The target is a CENP-V/GFA domain-containing protein from Penicillium.

Target sequence: MITKMDYTNDTHSSERDTEVEDYTKRPPYLLQPSEEFGEIKWRAHCHCGLVRYALRRDRPLNAKFCHCRQCQVLHGAPFQWAAIFPKEDIRFEEGASCLSFYAARQKNNKYQTPTKVSCSFCRTPIMDEGRNMCLLFPQLIDFSDSPDEQRHRVQTFMPTCHIFYENRLRDINDSVTKWSGMDEQSQRLDDAGQLVEQ

Starting minibinder sequence: MTARDRRAYQALLADLEALVAKLEREGREVTPAEKDALQGRYGDYFVQLQKEVSYFGGKETPEQLAARVRERLAQ

A model of the two together, with the target as the first chain:
Amino acid sequence: MITKMDYTNDTHSSERDTEVEDYTKRPPYLLQPSEEFGEIKWRAHCHCGLVRYALRRDRPLNAKFCHCRQCQVLHGAPFQWAAIFPKEDIRFEEGASCLSFYAARQKNNKYQTPTKVSCSFCRTPIMDEGRNMCLLFPQLIDFSDSPDEQRHRVQTFMPTCHIFYENRLRDINDSVTKWSGMDEQSQRLDDAGQLVEQ
Amino acid sequence: MTARDRRAYQALLADLEALVAKLEREGREVTPAEKDALQGRYGDYFVQLQKEVSYFGGKETPEQLAARVRERLAQ
């Protein structure tokens, strides 16, 4: 549980649409000695291996399947599988200079949050970076190919809900809680997309 | 921003401002059904807006959403 994240700051929005000159000066991209980061629980890498990062937290704050149209387009997939981690629990080990950024709000490649981060060489989506947190993609996290280890990945990063399920491309019959929009702030749906509460 | 996008955001802003006024008159918070109605009407314009507010740790109230739309229209 993270208690130092600014999840609840009301009207004090510190959104900066102004350019950030050097993204490598702050987490998660900031180089720091490994001993200052602490014990590494997981490592991840892009498909080509040029981008690598470490995690010091063994479970995400939450994980979700997002069915929104933006996720479908940007990932070329029926939904995005995302695990939420605070920025301070992520440390890039290699390839921070090899990143590309896409700011969907501005439809440009200048670095500014929120942003989609990808490997410049292989184009693997690395993470979505917000203000205090990043959405990580569990398939990038290093697990061996054994069936037991793949089940461990799924168990560790299993979503607690589907969001924007109204936009799903097909029914997902997994009995996991489904929200038509954002979790806790939209109507609940069953696996077939029908309302389940008033 | 394109003219189509601008018209969509202008319509969304009008609906958000009307909703804010209604909530203030009625002394209550927005319901999930009211948000879902906006989502159905405005599609990705509304969805992207909601996710942006959430990424910055803010509440997804109609007033916060309206503020984001005003920012986009001012560009």

All structures and binding outcomes described here were predicted computationally, not measured.

## Mutant 1: E60V

E60V made the starting design a better predicted binder. E60, in a binder loop, had rested against target Q185, whereas V60 hydrogen-bonded to that residue through its backbone. The binder shifted on the target, and its E71 lost a salt bridge to target R105. Since the new bond did not involve the side chain, valine may have helped by changing how the loop sat. This mutant became the parent, the design on which further substitutions were made.

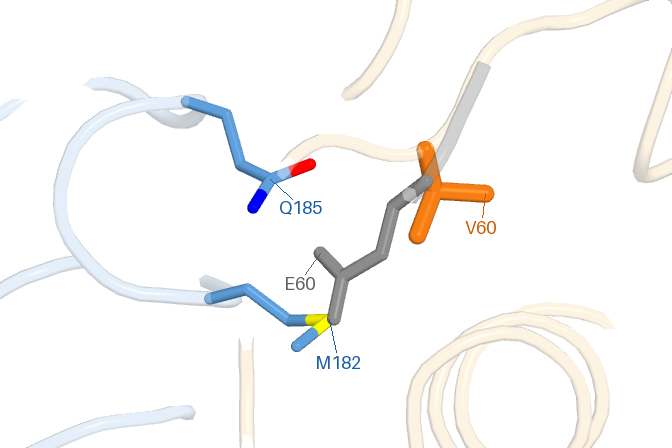
E60V with target M182 and Q185, showing the old side chain in gray, the new one in orange and target residues in blue. Throughout, dashed lines are the polar contacts of just the one model drawn; the text goes by what most predictions agree on, which may be fewer bonds.

## Mutant 2: Q64T

With Q64T, the modelled interaction got weaker. Neither residue at this helix 4 position kept steady contact with the target, so the effect was probably indirect. The binder moved, and although its E52 gained a salt bridge to target R105, its F56 left target G130 and L135, and its G58 lost a backbone hydrogen bond to target Q185. The parent kept Q64.

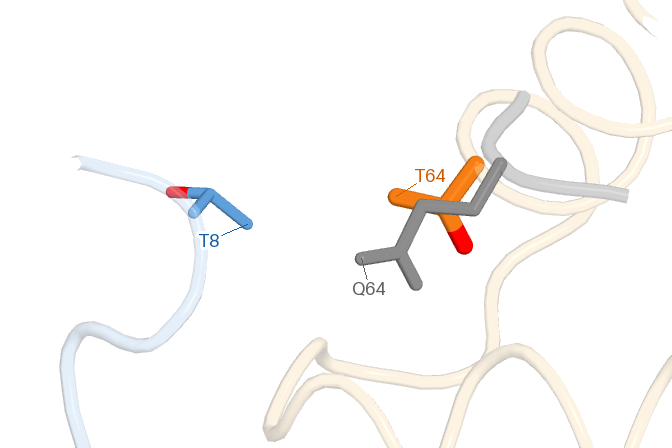
Q64T shown with target T8.

## Mutant 3: S54M

S54M gave a poorer predicted binder. In helix 3, S54 had only grazed target M182, and the longer methionine packed against it. Binder E71 also regained its salt bridge to target R105, but binder F56 lost its packing against target G130 and L135. The added bulk may have unsettled the neighbouring loop, and the substitution was dropped.

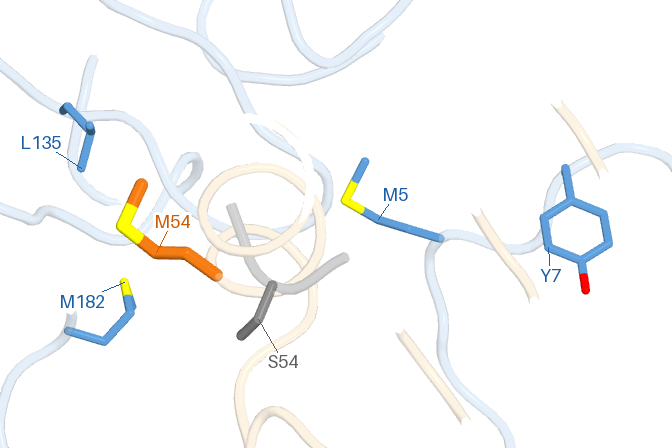
S54M with target M5, Y7, L135 and M182.

## Mutant 4: R72I

The modelled interaction got stronger with R72I. In the parent, R72 of helix 4 had no lasting target contact, while isoleucine packed against target R105. Binder E52 also gained a salt bridge to that arginine, suggesting that removing a positive charge suited this region. Binder D36 lost its packing against target S186, and binder Q48 its hydrogen bond to target Q70. The new parent carried E60V and R72I.

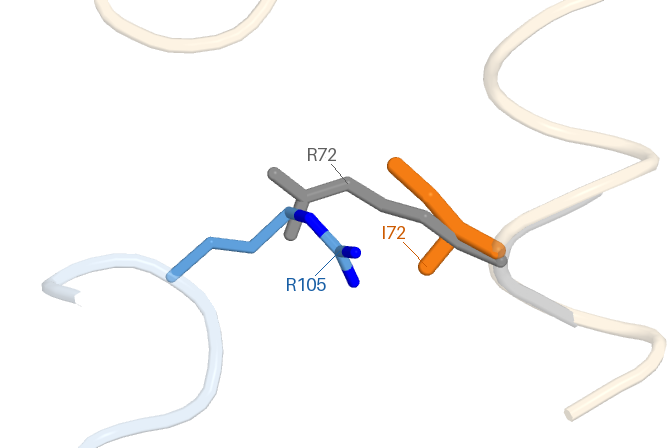
R72I and target R105, with the previous binder superimposed on the new pose.

## Mutant 5: D44Y

D44Y weakened the modelled interaction and was not kept. D44, in helix 3, had lightly brushed target R69 and Q70. Tyrosine packed against Q70, but binder Q48 stopped doing so, so the ring apparently displaced an existing contact. Losing a negative charge near target R69 may also have mattered.

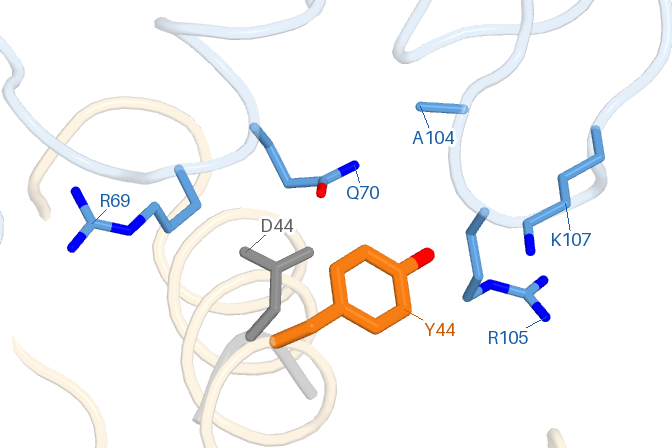
D44Y with target residues including R69, Q70 and R105.

## Mutant 6: P32K

The P32K mutant was a poorer predicted binder than the parent. P32, in helix 2, had lain against target Q185, S186 and Q187. Lysine retained Q185 and S186 but lost Q187, and a new hydrogen bond from binder Q75 to target R105 did not compensate. The compact proline ring, which was retained, probably fitted this loop better than a long, flexible side chain.

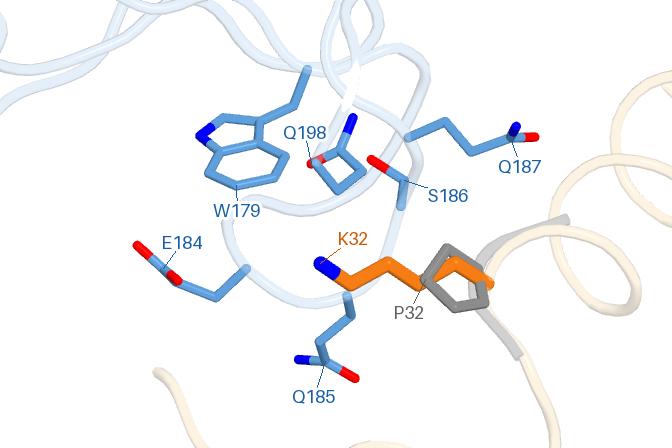
P32K with target residues including Q185, S186 and Q187.

## Mutant 7: Q39Y

Q39Y made the modelled interaction much weaker. From helix 2, Q39 had packed against target F164 and hydrogen-bonded to target E166 and the backbone of S180. Tyrosine exchanged all of this for a hydrogen bond to target N167, and nearby binder D36 lost its hold on target Q187. A rigid ring seemingly could not replace the glutamine amide, which can both donate and accept hydrogen bonds. Q39 stayed.

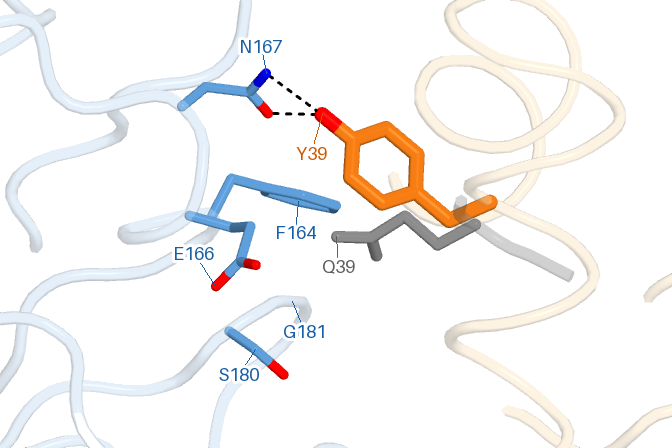
Q39Y with target F164, E166, N167, S180 and G181.

## Mutant 8: E52L

E52L produced a far poorer predicted binder and was discarded. E52, in helix 3, had formed a salt bridge with target R105 and packed against target P114. Leucine, which has no charge to offer an arginine, made only glancing contact with R105 and no longer packed against P114. The lost charge pairing and packing were the likely causes.

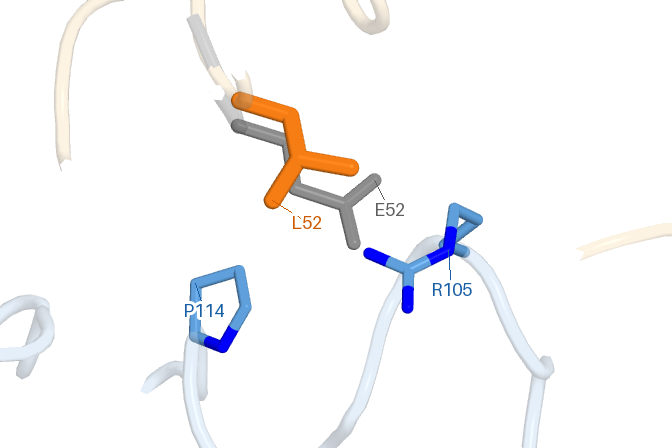
E52L shown with target R105 and P114.

## Mutant 9: Q75M

Predicted binding was essentially unchanged by Q75M. At the binder's C-terminus, glutamine and methionine alike only skimmed target R105, so there was probably little to gain or lose. The parent remained as it was.

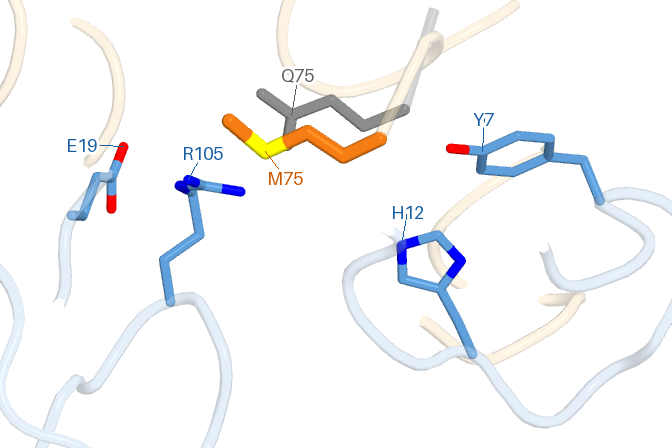
Q75M with target Y7, H12, E19 and R105.

## Mutant 10: D5A

After D5A, the modelled interaction was weaker, and the parent kept D5. Neither side chain at this helix 1 position engaged the target consistently. Elsewhere, binder Q48 gained a hydrogen bond to target Q70 and binder K51 gained packing against target C66, so the contacts did not explain the result.

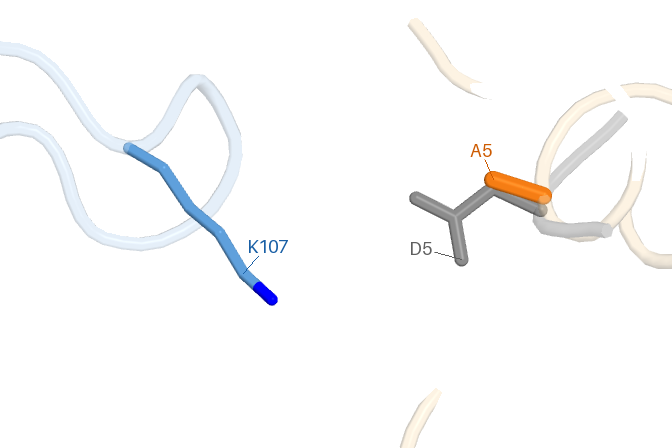
D5A shown with target K107.

## Mutant 11: R68N

The R68N mutant was a much poorer predicted binder. R68, in helix 4, had sat close to target R105, an apparently unfavorable meeting of positive charges, while asparagine made no steady target contact. The binder shifted, with its Q48 losing packing against target Q70 and its E52 and V60 gaining packing against target R105 and Q185, respectively. These exchanges did not readily explain so large a drop, though arginine may have helped maintain the binder's orientation. R68 was retained.

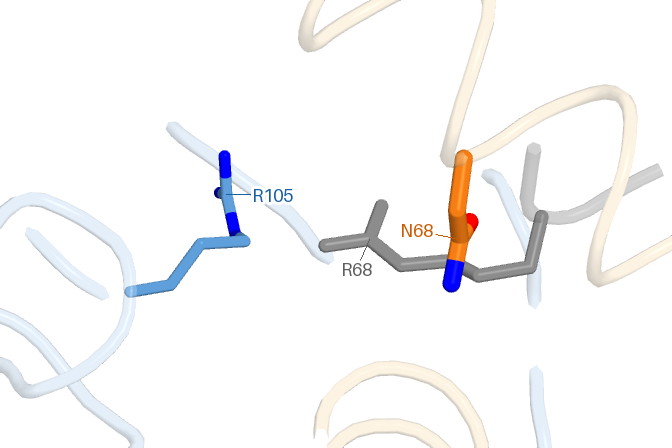
R68N shown with target R105.

## Mutant 12: K51R

K51R led to a weaker modelled interaction and was set aside. K51, in helix 3, had packed against target C68 and F164. Arginine preserved that packing and reached further across the target, touching C66, hydrogen-bonding to Q80 and forming a salt bridge with D128. The contacts alone did not account for the outcome, although burying a larger charged group may have cost more than these additions returned.

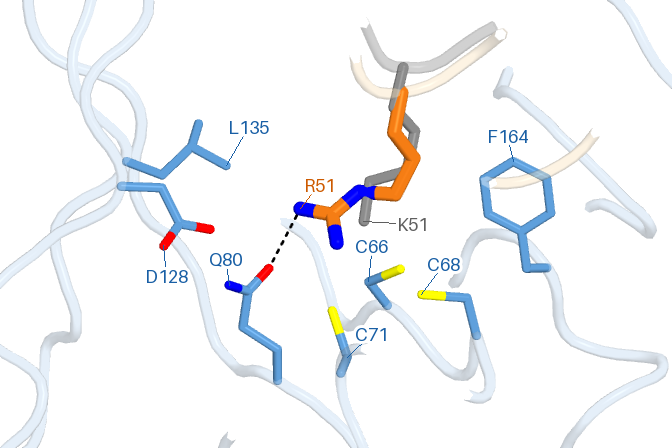
K51R with target residues including C66, C68, Q80, D128 and F164.

## Mutant 13: F56V

F56V left the modelled interaction about as strong as before. In this parent, F56 of the binder loop lay against target R131 and M133, whereas valine made only faint contact with target Y7 and I84. The aromatic ring therefore seemed dispensable in this background. The substitution was not carried forward.

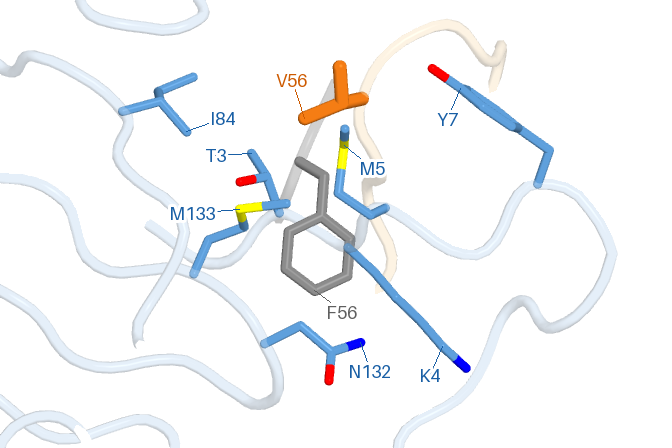
F56V with target residues including Y7, I84, N132 and M133.

## Mutant 14: Y55D

Y55D yielded a better predicted binder. Y55, in the loop after helix 3, had packed against target P114, G130 and L135. Aspartate instead hydrogen-bonded to the backbone of target R131, N132 and M133, and nestled against R131 and M133. A short carboxylate is well suited to accepting hydrogen bonds from consecutive backbone NH groups, which plausibly explained the gain. Binder K35 and D36 also gained packing against target Q185 and S186, respectively, and binder Q48 recovered its hydrogen bond to target Q70. Y55D joined E60V and R72I in the parent.

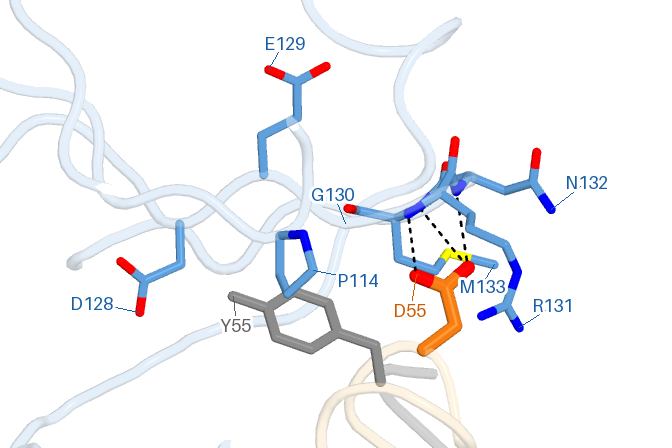
Y55D with target P114 and the stretch from D128 to M133.

## Mutant 15: V47W

With V47W, the design became a poorer predicted binder. V47, in helix 3, had packed against target C68 and F164. Tryptophan kept these contacts and also reached target Q70, so no lost contact explained the decline. The large ring may have fitted the site less comfortably, and valine stayed.

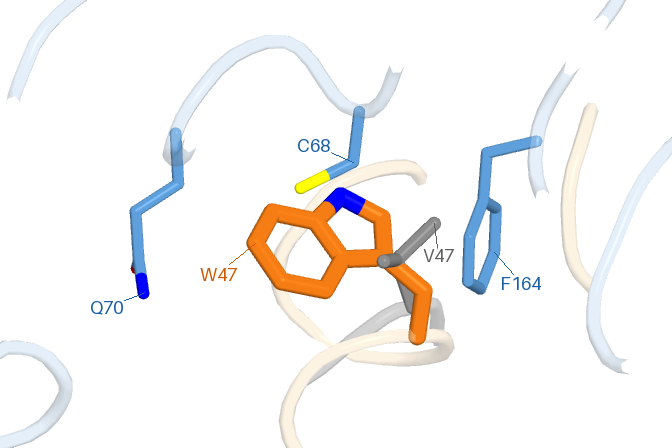
V47W with target C68, Q70 and F164.

## The final design

The best design combined Y55D, E60V and R72I. It was a far better predicted binder than the starting design, and its interface was modelled with confidence.

Final sequence: MTARDRRAYQALLADLEALVAKLEREGREVTPAEKDALQGRYGDYFVQLQKEVSDFGGKVTPEQLAARVREILAQ

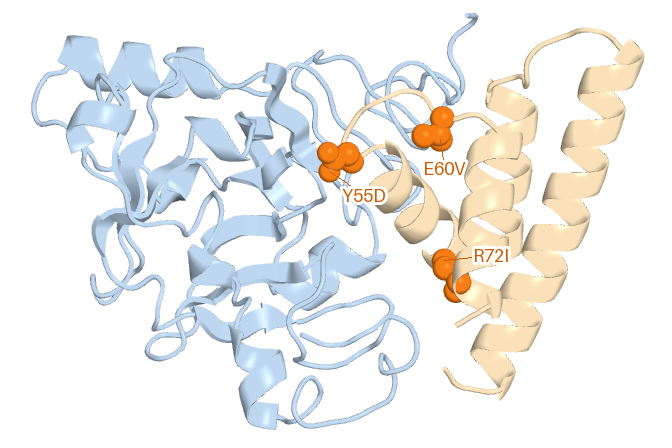
The final complex, with the target in pale blue, the binder in pale orange and the side chains that differ from the start as orange spheres.

## What the predictions favor

In binder helix 2, the predictions favored compact P32 against target Q185 to Q187, and the Q39 amide beside target F164 and S180. Binder K35 and D36 added hydrogen bonds in this region but were never varied. In helix 3, V47 and K51 were preferred to larger residues against target C68 and F164. Target R105 was best met by acidic E52 and hydrophobic I72 from the binder, with R68 left in place despite its charge.

In the binder loop, the predictions favored a short, acidic hydrogen-bond acceptor at position 55, facing the backbone of target R131 to M133, and valine over glutamate at position 60, beside target Q185. Binder positions 56 and 75 tolerated the substitutions tried.

The predictions argued most strongly against Q39Y, E52L and R68N. They also disfavored the bulkier residues tried at binder positions 32, 44, 47, 51 and 54, even where these added contacts, along with D5A and Q64T, which lay outside the steady interface.